Biochemist: The target is the putative ribosomal protein YlxQ from Bacillales: MSAANDRWFSFLGLANRAGKVISGEEQVIQAIRQNKANIVILTEDASDRTKKTITNKCTSYKVPLRSVSDRQTLGKAIGKVERVVVAVTDKGFSDKLVTLFDLSLRG

The starting nanobody, numbered sequentially along its chain, is: EVQLVESGGGLVQPGRSLTLSCAASGSTLEDYEVGWYRQAPGKQRELVAAILESGAAYADSVKGRFTISRDNAKNSIYLQMNSLRPEDTALYYCARVDGETNIYNYWGQGTQVTVSS

Backbone model:
């Protein structure tokens, strides 16, 4: 089990403190449409409707999409009780997050 | 108990450089996000720079001028401040994140930086 101490968890917190994270389904969809989203992170426990909507938008706008297990862990990373979806609006932070998520899959 | 002690503040002329240091005791800084915040008179405290093993973040107003670094052997972080401007005048605080909450819980007393001709 990759605990809440996964490197993506801490790094997403850093990105959020730098003002580069948007959360919430409607706000994330808007960020995708405006070409401001460089990566979207979605939880496996989001509703099927939310997962479909977000996945389709990311595919249509060619935005990288990565998944994490649950809304409590994603929310905690950015100082919230829970969140099912976030977007990162900075390319540098986003590129690093892609690397961190891909390393977690190998570990 | 985690204690953070800043040093290196002072009065400098615009365009000059200054290095701030922050030494920690009571717990390691390694593996935690650590950073510098500043507060100018009449303003809210704002993030200046933060560092984690996987990367660093900077406020837009200091990008390209300030560099945060960490020395795990000395349990310390540093802020190299180049091309200083009068608007960089502030009390600078060192801080560390609590790993369980992902929130900054540990703060130093601050070191004053004044940029004036």
């Amino acid at each position: 089990m990759s605990a809440a101490n996964d490197r993506w968890f801490s790094f997403l917190g850093l990105a959020n403190r730098a003002g580069k994270v948007i959360s919430g389904e409607e706000q994330v969809i808007q960020a995708i449409r405006q070409n401001k989203a460089n990566i979207v992170i979605l939880t496996e426990d989001a509703s099927d409707r939310t997962k479909k909507t977000i996945t389709n938008k990311c595919t249509s706008y060619k935005v990288p999409l990565r998944s994490v297990s649950d809304r409590q862990t994603l929310g905690k990373a950015i100082g919230k009780v829970e969140r099912v979806v976030v977007a990162v609006t900075d390319k540098g932070f986003s590129d690093k997050l892609v690397t961190l998520f891909d390393l977690s899959l190998r570990g | 108990e985690v204690q953070l002690v800043e040093s290196g503040g002072g009065l400098v002329q615009p365009g000059r450089s200054l290095t701030l240091s922050c030494a920690a005791s009571g717990s390691t800084l390694e593996d935690y996000e650590v950073g510098w915040y500043r507060q100018a008179p009449g303003k809210q405290r704002e993030l200046v720079a933060a560092i984690l093993e996987s990367g660093a973040a900077y406020a837009d107003s200091v990008k390209g001028r300030f560099t945060i670094s960490r020395d795990n052997a000395k349990n310390s972080i540093y802020l190299q401040m180049n091309s200083l401007r009068p608007e960089d005048t502030a009390l600078y605080y060192c801080a560390r994140v609590d790993g369980e909450t992902n929130i900054y819980n540990y703060w130093g007393q601050g070191t004053q930086v004044t940029v004036s001709s």

Structural biologist: All structures here are models, and the effects on binding are estimated from them without experimental testing.

Biochemist: What happens if the nanobody takes A to T at position 56, V to N at 97 and T to E at 101?

Structural biologist: That variant comes out far behind in the prediction. The original side chains only graze the target: A56 in CDR2 at L14 and F93, and V97 and T101 in CDR3 at R17 and K76, respectively. The variant has no reliable placement, and such light contacts don't explain why.

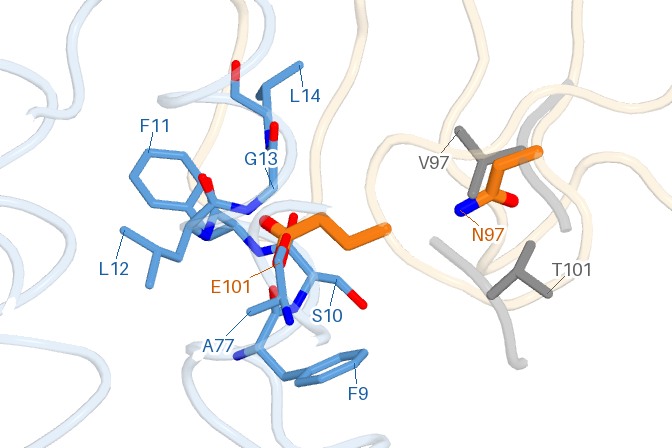
The swaps T to E at 101 and V to N at 97 are overlaid on the parent pose near target F9, L14 and A77, with old side chains gray, new ones orange and target residues blue. Dashes in these pictures mark polar contacts in a single prediction; the description keeps to bonds found in a majority of the models.

Biochemist: And L to V at position 52, V to A at 97 and N to D at 102?

Structural biologist: A large predicted loss. Binder L52 rests against target S10 and F11, while binder N102 touches target F9 and hydrogen-bonds to R17 and the A77 backbone. The new arrangement is uncertain, but valine and alanine shorten the reach, and aspartate lacks asparagine's side-chain donor.

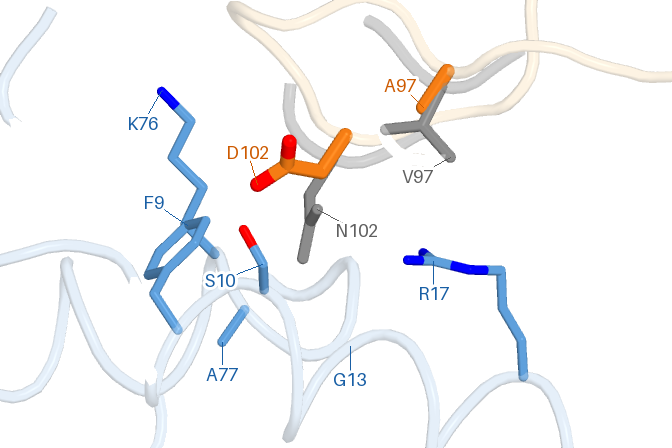
The swaps N to D at 102 and V to A at 97 appear with target F9, R17 and A77.

Biochemist: What about A to Y at position 57 alone?

Structural biologist: It is predicted to be very harmful. Alanine sits against the target's hydrophobic L14 and F93, and with tyrosine no dependable complex emerges. The larger ring may be hard to accommodate in this version of CDR2.

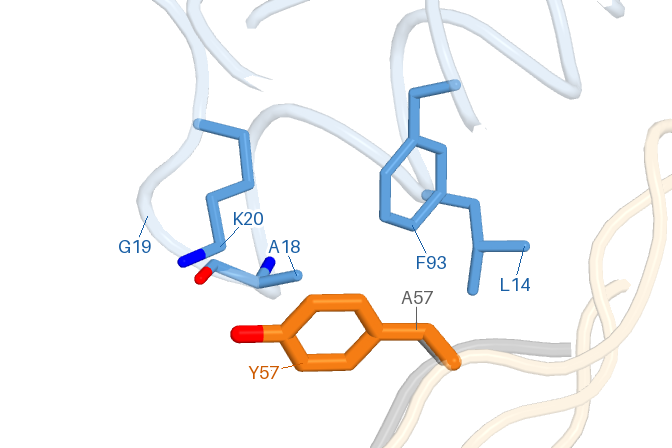
The swap A to Y at 57 is overlaid on the parent pose beside target L14, A18 and F93.

Biochemist: And just V to N at position 97?

Structural biologist: Far behind in the prediction, with no trustworthy placement. A hydrophobic side chain becomes polar, but valine's faint contact with target R17 hardly accounts for the result.

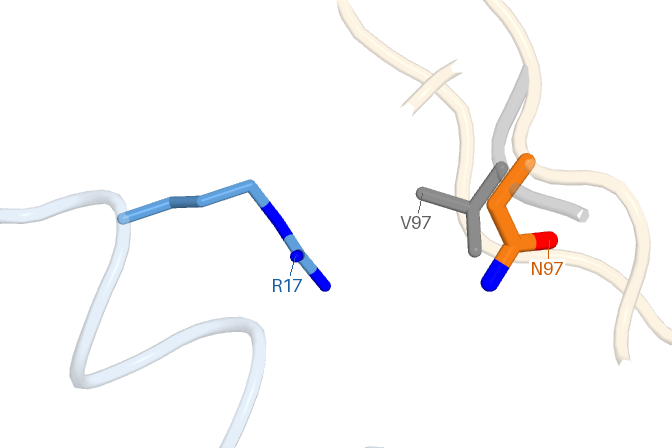
The swap V to N at 97 is drawn on the parent pose with target R17.

Biochemist: How does T to E at position 101 fare by itself?

Structural biologist: It brings a large predicted loss. Threonine only brushes target K76. Glutamate could in principle pair with that lysine, but this variant has no settled pose, and the contacts leave the loss unexplained.

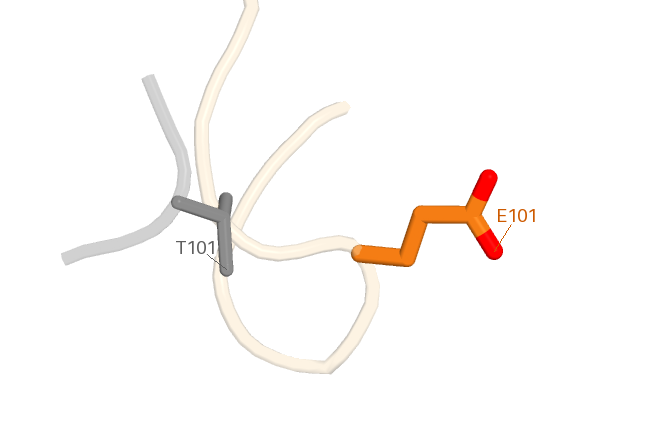
The swap T to E at 101 is overlaid on the parent pose, with no target residue close enough to draw.

Biochemist: Take E to Y at position 33, S to Q at 54 and A to I at 57.

Structural biologist: The prediction puts that far behind. In the parent sequence, E33 in CDR1 lies against target L14 and forms a salt bridge with R17, while binder S54 touches target F11 and has a backbone hydrogen bond to K96. The new contacts are unclear; losing the charge or enlarging the CDR2 side chains could each matter.

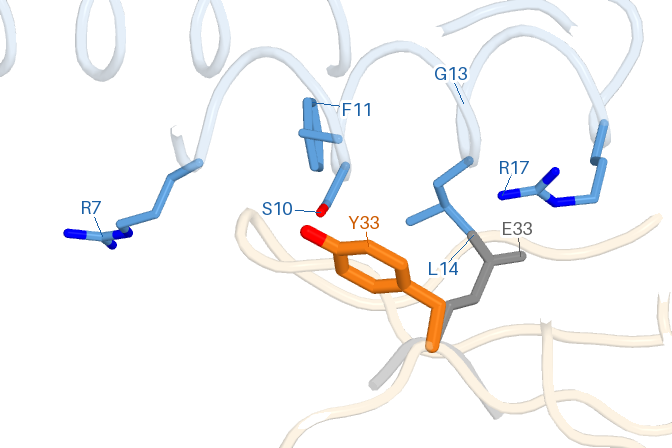
The swap E to Y at 33 is set on the parent pose near target L14 and R17.

Biochemist: What of L to Y at position 52, S to G at 54, V to Q at 97 and E to Q at 100?

Structural biologist: Together they are predicted to be very harmful. Binder L52 and S54 both contact target F11, so changing them may disturb that patch, whereas binder E100 only skims target K76. Without a credible complex, I can't separate the effects.

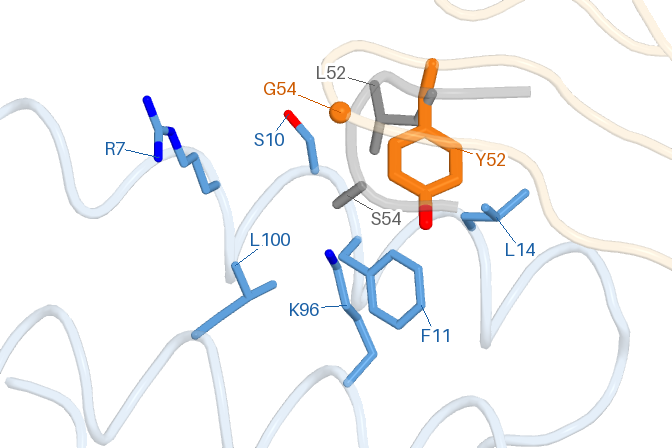
The swaps L to Y at 52 and S to G at 54 appear with target S10, F11 and K96.

Biochemist: Suppose we have E to W at position 33, A to I at 56, V to D at 97 and N to L at 102.

Structural biologist: That is a large predicted loss, with the geometry unresolved. Tryptophan cannot keep the salt bridge to target R17, and leucine's side chain cannot hydrogen-bond to the target backbone. Either might contribute.

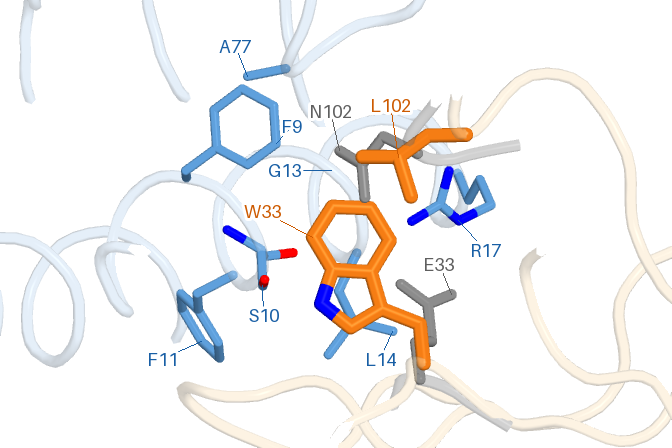
The swaps N to L at 102 and E to W at 33 are overlaid on the parent pose near target F9, R17 and A77.

Biochemist: And E to Y at position 33, A to M at 56 and T to W at 101?

Structural biologist: This variant falls far behind in the prediction and cannot be placed reliably. It removes the acid facing target R17 and adds bulk at two marginal contacts, so the salt bridge is only one suspect.

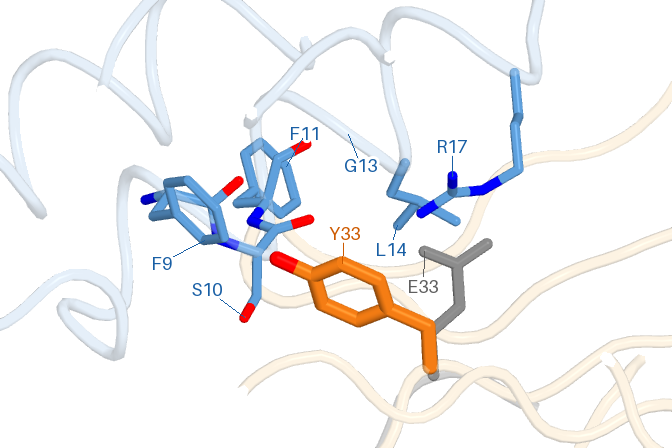
The swap E to Y at 33 is drawn on the parent pose beside target G13, L14 and R17.

Biochemist: How about L to F at position 52, A to Q at 56 and N to A at 102?

Structural biologist: The predicted loss is large, and no clear pose remains. Alanine drops the amide that can bond to the backbone of target A77, and phenylalanine may fit against target S10 and F11 less well than leucine.

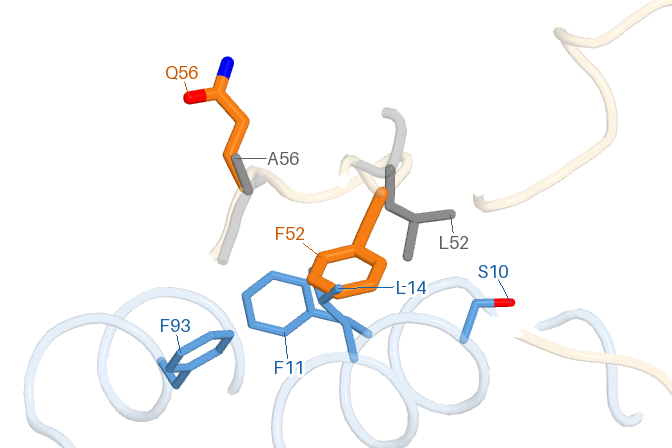
The swaps L to F at 52 and A to Q at 56 are set on the parent pose with target S10, F11, L14 and F93.

Biochemist: What follows from E to D at position 33, S to P at 54, N to R at 102 and Y to F at 104?

Structural biologist: They are predicted to be very harmful. Binder E33, N102 and Y104 all meet target R17. The new contacts are uncertain, but aspartate shortens the acid, arginine could repel R17, phenylalanine drops a hydroxyl, and proline constrains the CDR2 backbone.

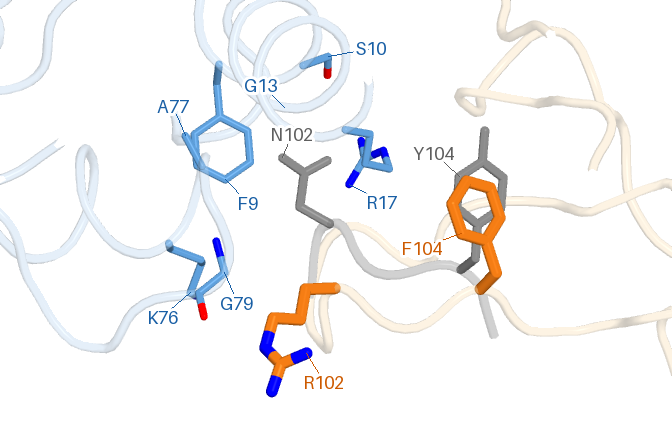
The swaps N to R at 102 and Y to F at 104 are overlaid on the parent pose near target F9, R17 and A77.

Biochemist: And V to Y at position 97 alone?

Structural biologist: It comes out far behind in the prediction, with no convincing placement. Valine scarcely reaches target R17, so any explanation, such as altered support for CDR3, is speculative.

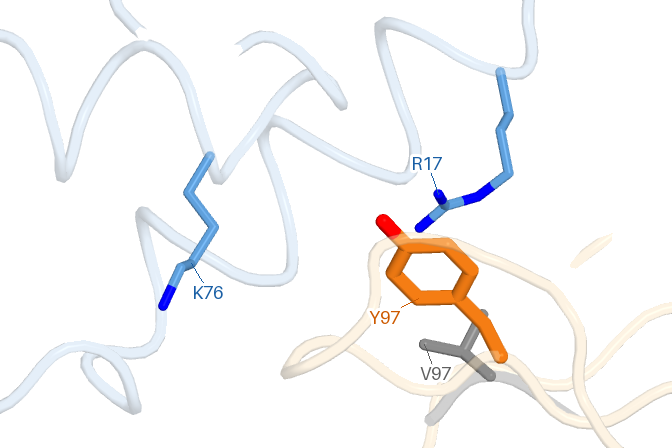
The swap V to Y at 97 is drawn on the parent pose with target R17 and K76.

Biochemist: What about G to F at position 55, A to Y at 57 and V to N at 97?

Structural biologist: A large predicted gain, and this becomes the parent sequence. Glycine hardly reaches target F11 and L14, whereas phenylalanine lies against F11, G92, F93 and K96. Binder Y57 meets target A18 and F93, and N97 still only grazes target R17. Binder E53 also gains contact with target F11 and a salt bridge to K96.

The swaps at 57 and 97 are each predicted to be harmful alone, so context matters. A ring covering the target's aromatic patch plausibly helps, but F55 is never added alone, and the gain belongs to the combination.

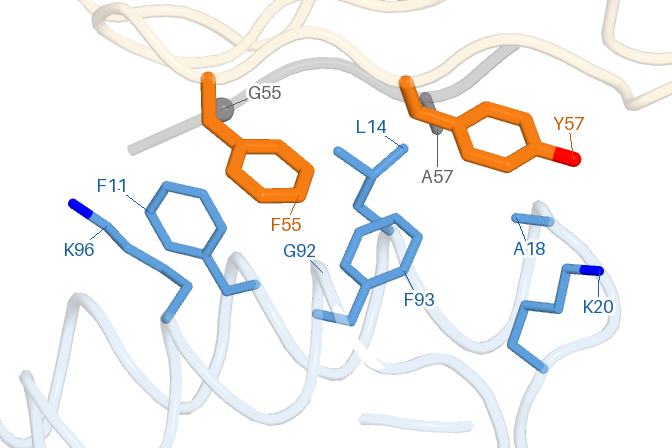
The swaps G to F at 55 and A to Y at 57 appear with target F11, A18, G92, F93 and K96.

Biochemist: From that parent sequence, what does N to E at position 102 do?

Structural biologist: It is predicted to be harmless, coming out about level, so N102 stays. Asparagine hydrogen-bonds to target R17 and the backbone of F9 and A77; glutamate instead touches G79. Binder T101 gains a backbone hydrogen bond to target R17, while framework L47 loses its contact there. The rearrangement may compensate for the lost bonds.

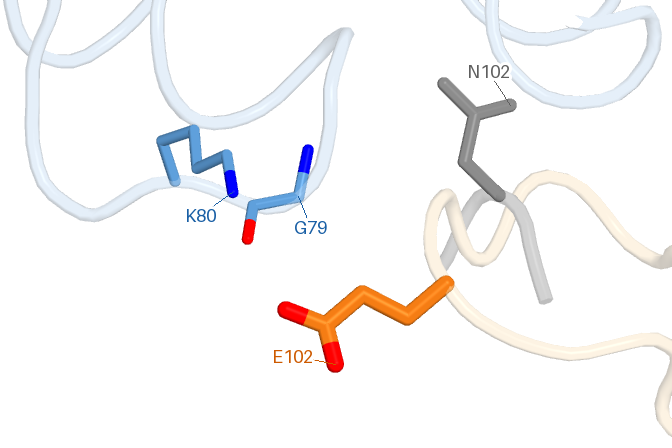
The swap N to E at 102 appears near target G79 and K80, with the parent overlaid on the new pose.

Biochemist: And F to M at position 55?

Structural biologist: Far behind in the prediction. Methionine reaches the same target residues, F11, G92, F93 and K96, but binder Y57 loses contact with target F93. I infer that a rigid, flat ring fills this patch and supports its neighbor better than a flexible chain does.

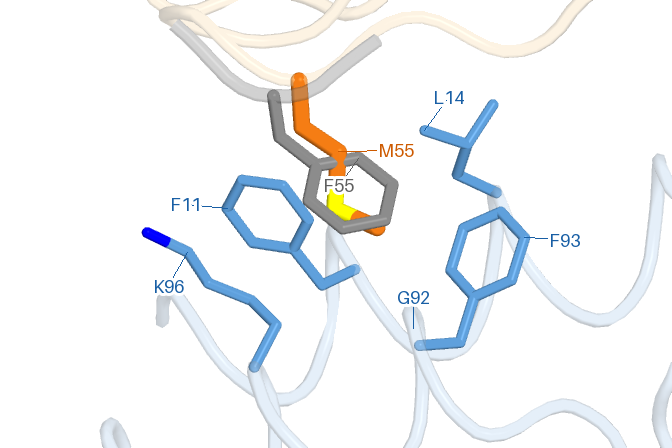
The swap F to M at 55 is shown among target F11, L14, G92, F93 and K96.

Biochemist: Take T to S at position 28, A to T at 56, T to E at 101 and N to A at 105.

Structural biologist: That comes out ahead in the prediction, and all four swaps enter the parent sequence. None of the replaced residues contacts the target steadily. Of the new ones only E101 does, forming a salt bridge with target K76, while binder F55 adds contact with target L14. The charge pair is a plausible contributor, but the same swap alone is a predicted loss in the starting design, so any benefit seems to depend on its surroundings.

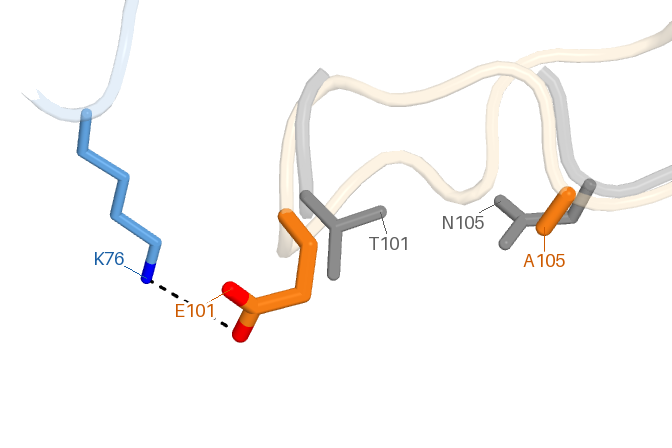
The swaps T to E at 101 and N to A at 105 appear with target K76.

Biochemist: What of E to S at position 33, L to V at 52, F to A at 55 and Y to H at 104?

Structural biologist: A large predicted loss, leaving no dependable pose. All four side chains shrink, which probably strips cover from target F11, L14 and F93 while removing the charged partner of R17.

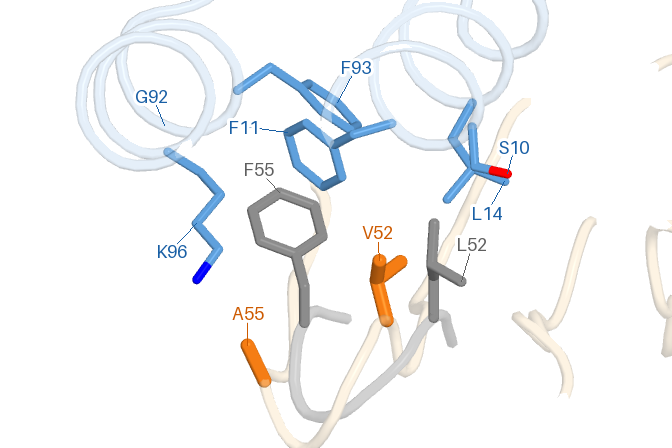
The swaps F to A at 55 and L to V at 52 are shown with target S10, F11, L14 and F93.

Biochemist: And E to D at position 33, L to F at 52, F to S at 55 and N to Y at 102?

Structural biologist: The variant lands far behind in the prediction, in a different pose. Binder F52 takes over the patch F55 occupied, and S55 contacts target G92 and D95. Binder D33 pairs with target K96 instead of R17, and Y102 makes only glancing contacts in place of asparagine's hydrogen bonds. Covering the aromatic patch apparently isn't sufficient.

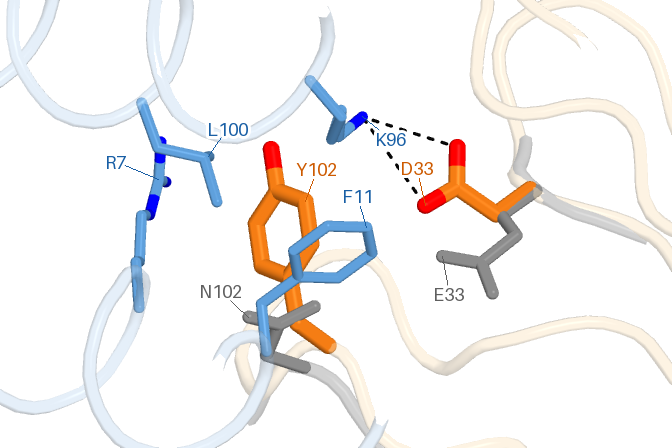
The swaps N to Y at 102 and E to D at 33 appear near target R7, F11 and K96, with the parent overlaid on the new pose.

Biochemist: How does Y to Q at position 104 fare?

Structural biologist: It is predicted to be helpful and is kept. Tyrosine simply rests against target R17; glutamine preserves that contact and adds a hydrogen bond, probably because its amide oxygen is a good acceptor for arginine. Binder L47 also gains contact with target A18.

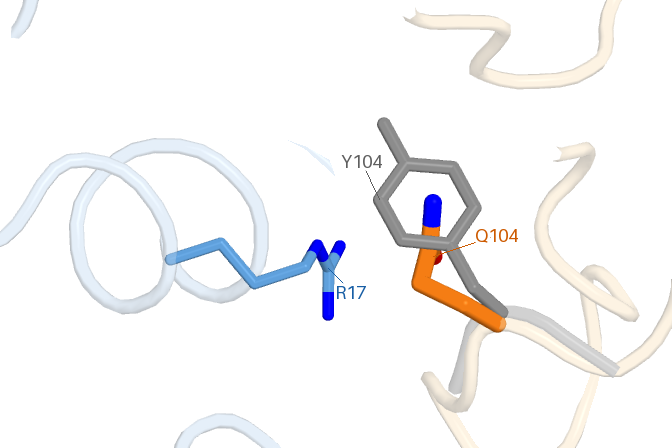
The swap Y to Q at 104 is shown beside target R17.

Biochemist: Which design is best overall?

Structural biologist: That one, far ahead of the start in the prediction. It carries S28, F55, T56, Y57, N97, E101, Q104 and A105: EVQLVESGGGLVQPGRSLTLSCAASGSSLEDYEVGWYRQAPGKQRELVAAILESFTYYADSVKGRFTISRDNAKNSIYLQMNSLRPEDTALYYCARNDGEENIQAYWGQGTQVTVSS

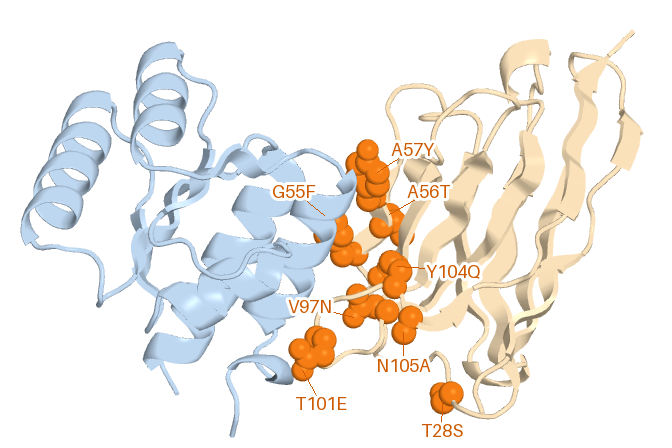
The whole final complex shows the target in pale blue and the binder in pale orange, with side chains that differ from the start as orange spheres.

Biochemist: So what does this target want from a binder?

Structural biologist: The predictions favor hydrophobic cover for target F11, L14, A18 and F93, supplied by binder L52, F55 and Y57 with help from L47 and A50. They also favor acids facing the surrounding positive charges: binder E33, E53 and E101 pair with target R17, R7 and K76, respectively. Amides complete the interface, with binder Q104 bonding to target R17 and N102 to both R17 and the target backbone, although glutamate is tolerated at 102.

They argue against replacing the ring at 55, even with methionine. Changing E33 or L52 also looks risky, though that evidence comes only from combined swaps. And avoid treating Y57, N97 or E101 as independent improvements: each is a predicted loss alone in the starting design, and each is carried forward only in combination.